Researcher: The nickel-responsive regulator presents a sheet where greasy side chains lie among polar ones, beside a strand with backbone hydrogen bonds to offer. How does a minibinder cover the first while satisfying the rest?

The target is: MQRLTISLDDRLAAELDELMRLRGYSSRSEAFRDMLRRDLGQQAAAADPEAPFIAVLSYVYDHHERQLATRLTELQHDHHELTVSTMHAHLSHDECVETAILRGPLGVLTDFAQSVIAQTGVRHGSINLVPLDAPAARDAKKITVHAAMTAEHGRAGDREQGHRHPHKHAHKHA

The starting binder is: DDAEELLLKIVDALRPNFARLFGFSAEIERDSNGRIVGATIYIYSRDADDAGSILRIYFEITADDEITIRVESRSNSR

A model of the two together, with the target as the first chain:
């Protein structure tokens, strides 16, 4: 058994503590071991191009670059069946961030992501991969991930309890 | 159980994509038995004068162990 000592700056340490709270880790050592095992397992899973995955793809581009915007639109149209959800936010007058949550076979997702990130003018391209299949020997259930339809359902949960909304002060730490 | 773990992994995958460029906050929603039933992600502008979120991402775990995702953007910003 080897012992490892790691120094973190204050911001990263606070982010680790938030992740521990979110994920229910009881110690930093447990959190680090689990994160490392997960990263190593993702590398092994990347060898199977047919494995079902969720991908979170983000990139920045200048939306005034018409040729680039057209190519990105065409790529998304050609692969719209992968898309679970997309979101778009402005960084400045000229630049925006696109983020997409995608679902499909690993090989298809990575090929699509490479097609987007390789476009000249795309910056800060990143993809994060989440395997959909749990080990089949432990749990045979497959979890479906899909966009919620906008339904005229009403806001029933609004009334149950909870107070919700909107606070405007405590902005956050990031 | 497996849906809870997958939901947390998806939230973890979103955090680095947004936290570098925006403010990011996540709230995990639990029922009275402590089971995770959803999550709400708030994305904020880094503009100090903008107090509200610019995007919200809602995750729900349905009774059939499916994860649904809904995104709302603040359209006022135009």
């Amino acid at each position: 058994m080897q012992r490892l000592t790691i120094s973190l700056d204050d911001r990263l340490a606070a982010e680790l503590d938030e992740l521990m709270r979110l994920r229910g880790y009881s110690s930093r050592s447990e959190a680090f071991r689990d994160m490392l095992r997960r990263d190593l397992g993702q590398q092994a899973a990347a060898a199977d191009p047919e494995a079902p995955f969720i991908a979170v793809l983000s990139y920045v581009y200048d939306h005034h670059e018409r040729q680039l915007a057209t190519r990105l639109t065409e790529l998304q149209h050609d692969h719209h069946e992968l898309t679970v959800s997309t979101m778009h936010a402005h960084l400045s007058h000229d630049e925006c961030v696109e983020t997409a949550i995608l679902r499909g076979p690993l090989g298809v997702l990575t090929d699509f992501a490479q097609s987007v990130i390789a476009q000249t003018g795309v910056r800060h391209g990143s993809i994060n991969l989440v395997p959909l299949d749990a080990p089949a020997a432990r749990d045979a259930k497959k979890i479906t991930v899909h966009a919620a339809m906008t339904a005229e359902h009403g806001r029933a949960g609004d009334r149950e309890q909870g107070h919700r909304h909107p606070h405007k002060h405590a902005h956050k730490h990031a | 159980d497996d849906a809870e773990e997958l939901l947390l992994k998806i939230v973890d995958a979103l955090r680095p994509n947004f936290a570098r460029l925006f403010g990011f906050s996540a709230e995990i929603e639990r029922d009275s038995n402590g089971r995770i039933v959803g999550a709400t992600i708030y994305i904020y502008s880094r503009d100090a004068d903008d107090a509200g979120s610019i995007l919200r991402i809602y995750f729900e775990i349905t009774a059939d162990d499916e994860i649904t995702i809904r995104v709302e953007s603040r359209s006022n910003s135009r």

Modeller: Its first helix lies across target Ile54, Val56 and Val130, while its fourth strand pairs with the target backbone from Thr144 to Ala148. All structures and outcomes here are computed predictions, untested by experiment.

Researcher: What happens with binder isoleucine 10 to methionine, alanine 51 to methionine, aspartate 65 to tryptophan and glutamate 66 to asparagine?

Modeller: That mutant ranks far lower than the start, with no reliable placement. Originally, Ile10 touches target Ile54, Asp65 pairs with target Lys141, and Glu66 hydrogen-bonds to target His146. Removing both acids may contribute.

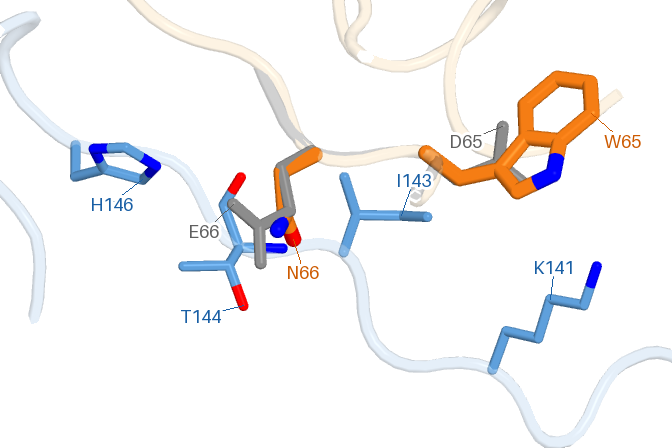
Binder Asn66 and Trp65 appear in orange, the old side chains in gray, and target Lys141, Thr144 and His146 in blue. Throughout, dashed lines are the polar contacts of just the one model drawn; the discussion ignores those that don't recur across predictions.

Researcher: And leucine 8 to phenylalanine, alanine 51 to valine, arginine 56 to aspartate and valine 71 to isoleucine?

Modeller: It ranks far lower, and its docking is uncertain. Of these binder residues, only Val71 has a steady contact, with target Met87. Crowding there is plausible, but the charge reversal at 56 could also matter.

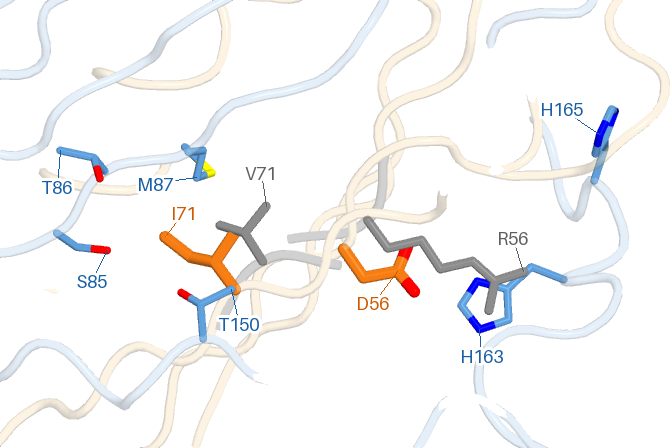
Substitutions to Ile71 and Asp56, with target Met87 and His165.

Researcher: What about leucine 6 to valine with isoleucine 67 to tyrosine?

Modeller: The pair ranks far lower, leaving no trustworthy pose. Helix residue Leu6 and strand residue Ile67 both rest against target Ile143 beforehand, so shrinking one and enlarging the other may spoil a shared fit.

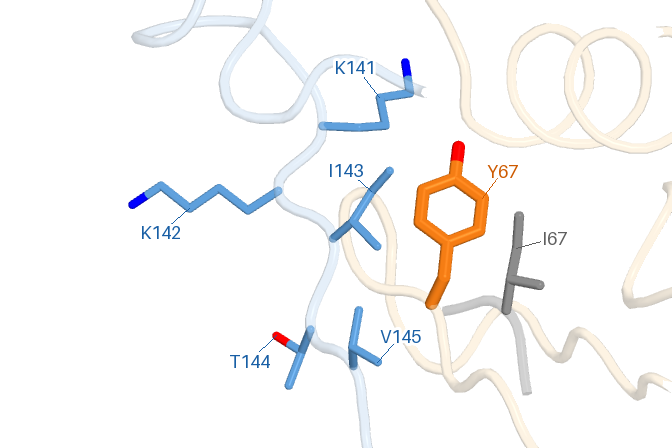
The substitution to Tyr67, with target Ile143 and Val145.

Researcher: Suppose we combine leucine 6 to tyrosine, leucine 8 to isoleucine, alanine 13 to serine and isoleucine 67 to leucine?

Modeller: This ranks far lower too, without a dependable complex. It alters the same pair and adds a hydroxyl where binder Ala13 meets target Val56, perhaps a poor match for that nonpolar surface.

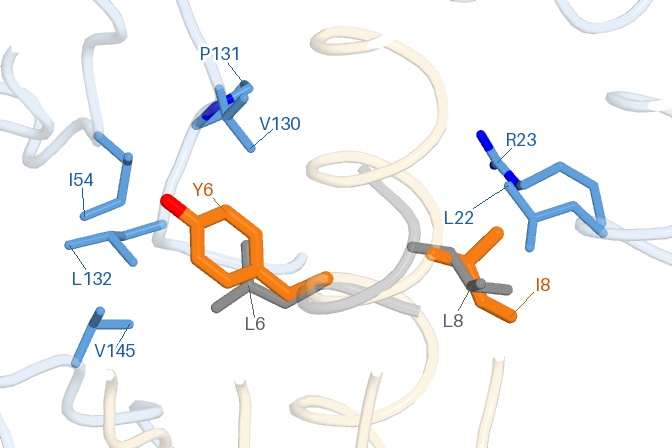
Substitutions to Tyr6 and Ile8, with target Arg23, Val130 and Leu132.

Researcher: How do threonine 68 to valine and valine 71 to serine fare?

Modeller: They rank higher, giving a new running best. On the fourth strand, position 68 moves from target His146 to Ala148, while the smaller Ser71 still meets target Met87. The binder shifts, adding hydrogen bonds from its Ala13 backbone to target Asn128 and from its Asn17 to the target Val56 backbone, though some packing disappears. Neither substitution can be credited alone.

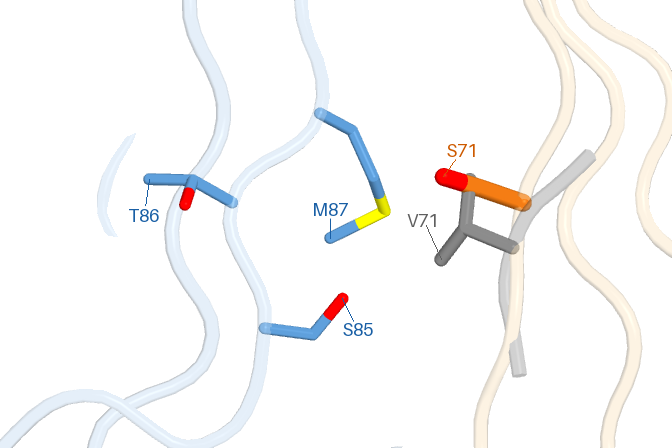
The substitution to Ser71, with target Ser85 and Met87.

Researcher: On that background, leucine 55 to methionine and tyrosine 58 to tryptophan?

Modeller: The mutant ranks lower. In the third strand, Met55 keeps leucine's contact with target Met87, but Trp58 loses tyrosine's contact with target Glu160, a possible cause.

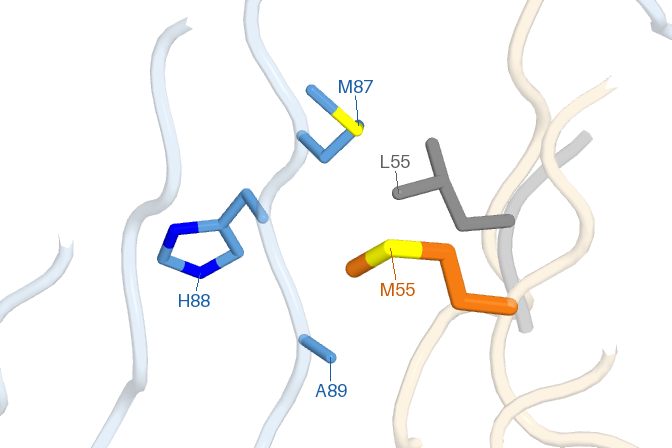
The substitution to Met55, with target Met87 and Ala89.

Researcher: What of isoleucine 54 to tyrosine plus glutamate 72 to alanine?

Modeller: Together they rank lower. Binder Ile54 sits against target Ala89, whereas tyrosine only grazes it and target Leu91, suggesting that the ring fits less well. Position 72 has no steady partner either way.

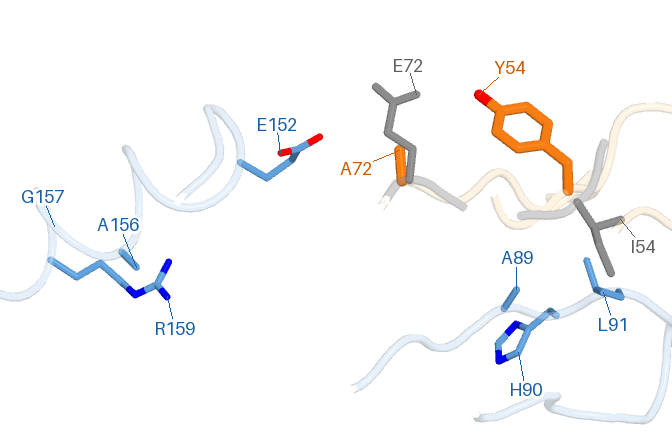
Substitutions to Ala72 and Tyr54, with target Ala89, Leu91 and Glu152.

Researcher: And lysine 9 to glutamine with asparagine 76 to leucine?

Modeller: This ranks higher and becomes the running best. Helix position 9 still touches target Val130, and loop position 76 still touches target His90. Leucine may suit that ring better, but the contacts don't explain the gain.

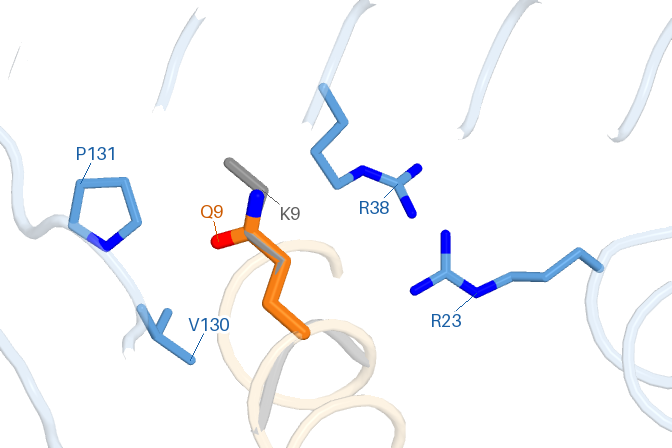
The substitution to Gln9, with target Arg23, Arg38 and Val130.

Researcher: How about phenylalanine 18 to asparagine, phenylalanine 24 to lysine, isoleucine 57 to tyrosine and isoleucine 69 to arginine?

Modeller: That set ranks far lower and cannot be placed reliably. Binder Phe18, Ile57 and Ile69 previously cover target Thr99, Met87 and Ile101, respectively. Burying polar or charged groups there is probably costly, since they must shed water.

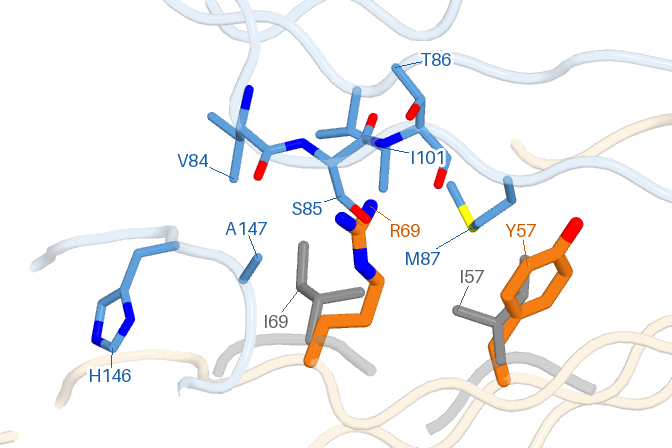
Substitutions to Arg69 and Tyr57, with target Met87 and Ile101.

Researcher: What follows from glutamate 66 to serine and arginine 70 to valine?

Modeller: A far lower rank. Glu66 lies against target Thr144 and hydrogen-bonds to target His146, while Arg70 leans on target Ala148. Their shorter replacements hardly reach those partners, so length along this strand may matter.

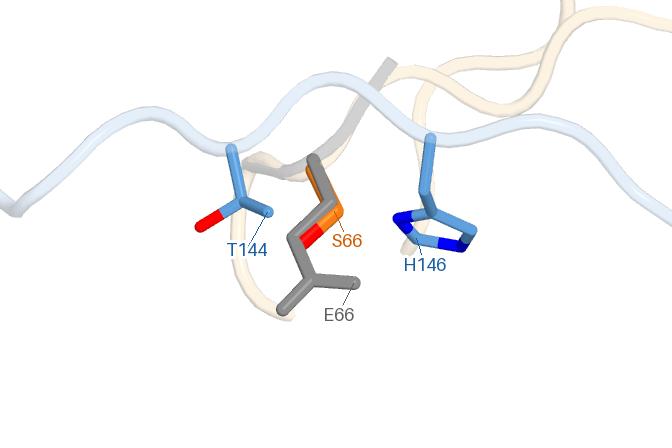
The substitution to Ser66, with target Thr144 and His146.

Researcher: And alanine 19 to arginine with leucine 21 to phenylalanine?

Modeller: The result ranks far lower, its pose unresolved. Ala19 just brushes target Arg11, so arginine could bring charge repulsion. A rigid ring might also fit poorly where loop residue Leu21 meets target His124.

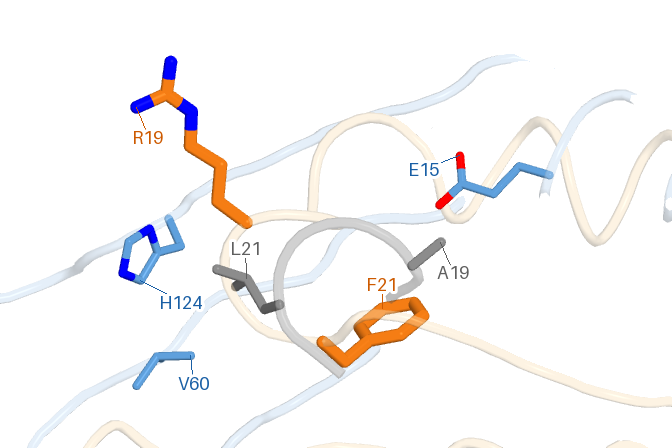
Substitutions to Phe21 and Arg19, with target Glu15, Val60 and His124.

Researcher: What do leucine 8 to methionine and phenylalanine 59 to tyrosine do?

Modeller: They rank far lower, with no convincing arrangement. In the running best, Leu8 touches target Arg23 and Phe59 touches target Ile101. Tyrosine may bury an unpartnered hydroxyl against that isoleucine.

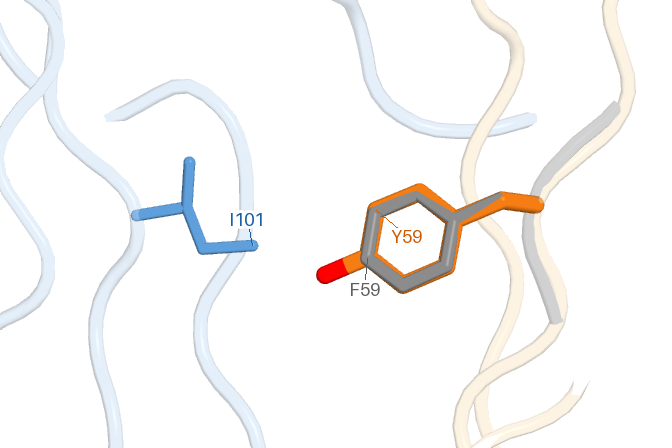
The substitution to Tyr59, with target Ile101.

Researcher: Consider glutamate 5 to arginine, isoleucine 10 to phenylalanine, aspartate 12 to valine and leucine 76 to phenylalanine.

Modeller: This mutant ranks far lower. Phe10 reaches beyond target Ile54 to Ile101 and Val145, and Phe76 adds target Ser92. However, the salt bridge from Asp12 to target Arg23 goes, and binder Leu6 leaves target Leu132. Extra packing apparently fails to compensate.

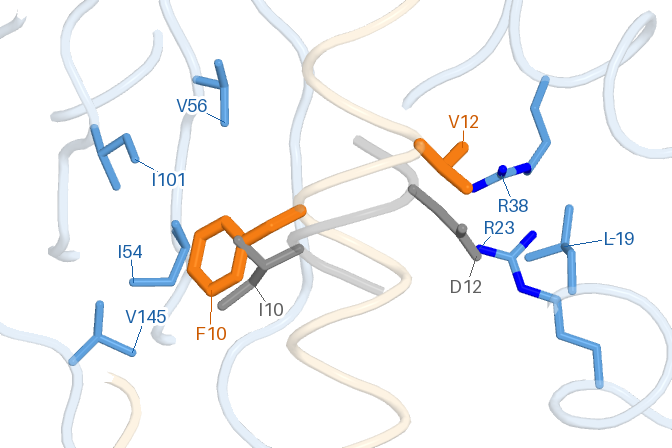
Substitutions to Phe10 and Val12, with target Arg23, Ile54 and Ile101.

Researcher: What about isoleucine 67 to histidine and leucine 76 to glutamine?

Modeller: It ranks far lower, and no pose is dependable. Polar groups replace hydrocarbon against target Val145 and His90, respectively. Histidine might also disturb the backbone pairing at binder position 67.

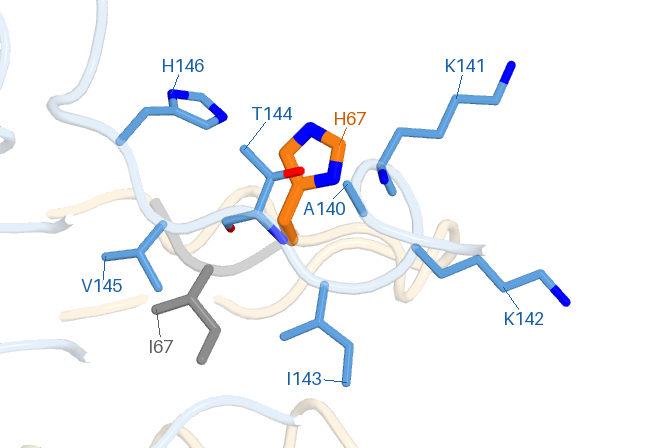
The substitution to His67, with target Thr144, Val145 and His146.

Researcher: And proline 16 to alanine, leucine 21 to methionine, serine 25 to threonine and isoleucine 69 to tyrosine?

Modeller: That combination ranks higher and is kept. Tyr69 retains the strand pairing and isoleucine's contacts with target Ile101 and Val145, while spreading onto target Met87, His146 and Ala147. The other substitutions leave their contacts unchanged, and binder Glu66 loses its hydrogen bond. The broader ring is a plausible contributor, although replacing proline could also steady the helix.

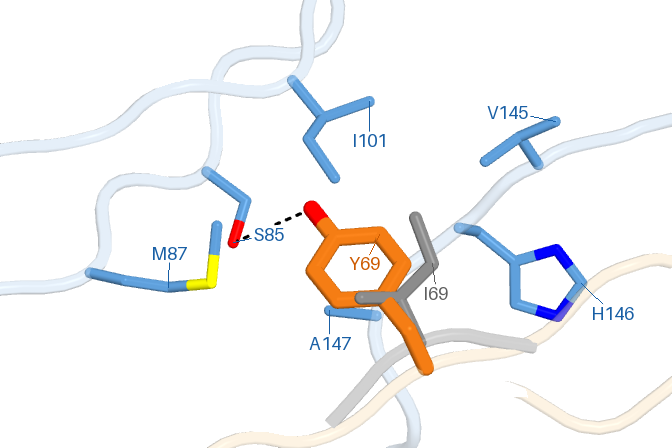
The substitution to Tyr69, with target Met87, Ile101 and Val145.

Researcher: Which design is best overall?

Modeller: That one, ranking far higher than the start. It carries Gln9, Ala16, Met21, Thr25, Val68, Tyr69, Ser71 and Leu76.

Its sequence is: DDAEELLLQIVDALRANFARMFGFTAEIERDSNGRIVGATIYIYSRDADDAGSILRIYFEITADDEIVYRSESRSLSR

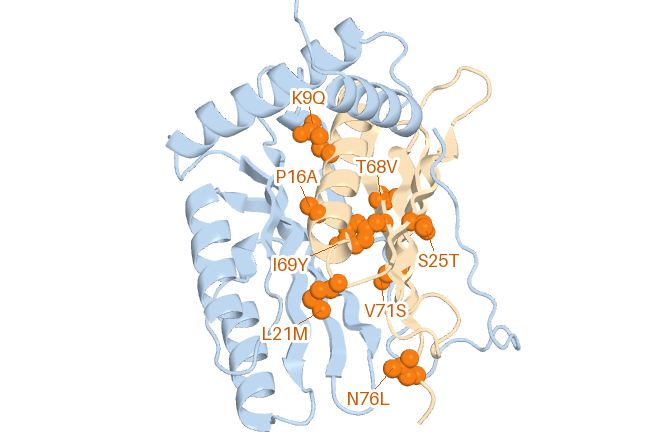
The final complex, with the target pale blue, the binder pale orange and the substituted side chains as orange spheres.

Researcher: So what does this target want?

Modeller: The predictions favor a helix with nonpolar Leu6, Ile10, Ala13 and Leu14 over target Leu132, Ile54 and Val56, plus Asn17 hydrogen-bonding to target Ser58, Ser126 and Asn128. Binder Phe18, Ile57 and Phe59 extend the hydrophobic cover.

On the pairing strand, they favor isoleucine at 67, an aromatic ring at 69, small serine at 71 and long side chains at 66 and 70. In the loops, flexible methionine at 21 and leucine at 76 fare well.

They disfavor replacing binder Ile67, putting charge into the hydrophobic patch, and removing acids that pair with target lysine or arginine. Every mutant combines substitutions, so each single-position preference remains an inference.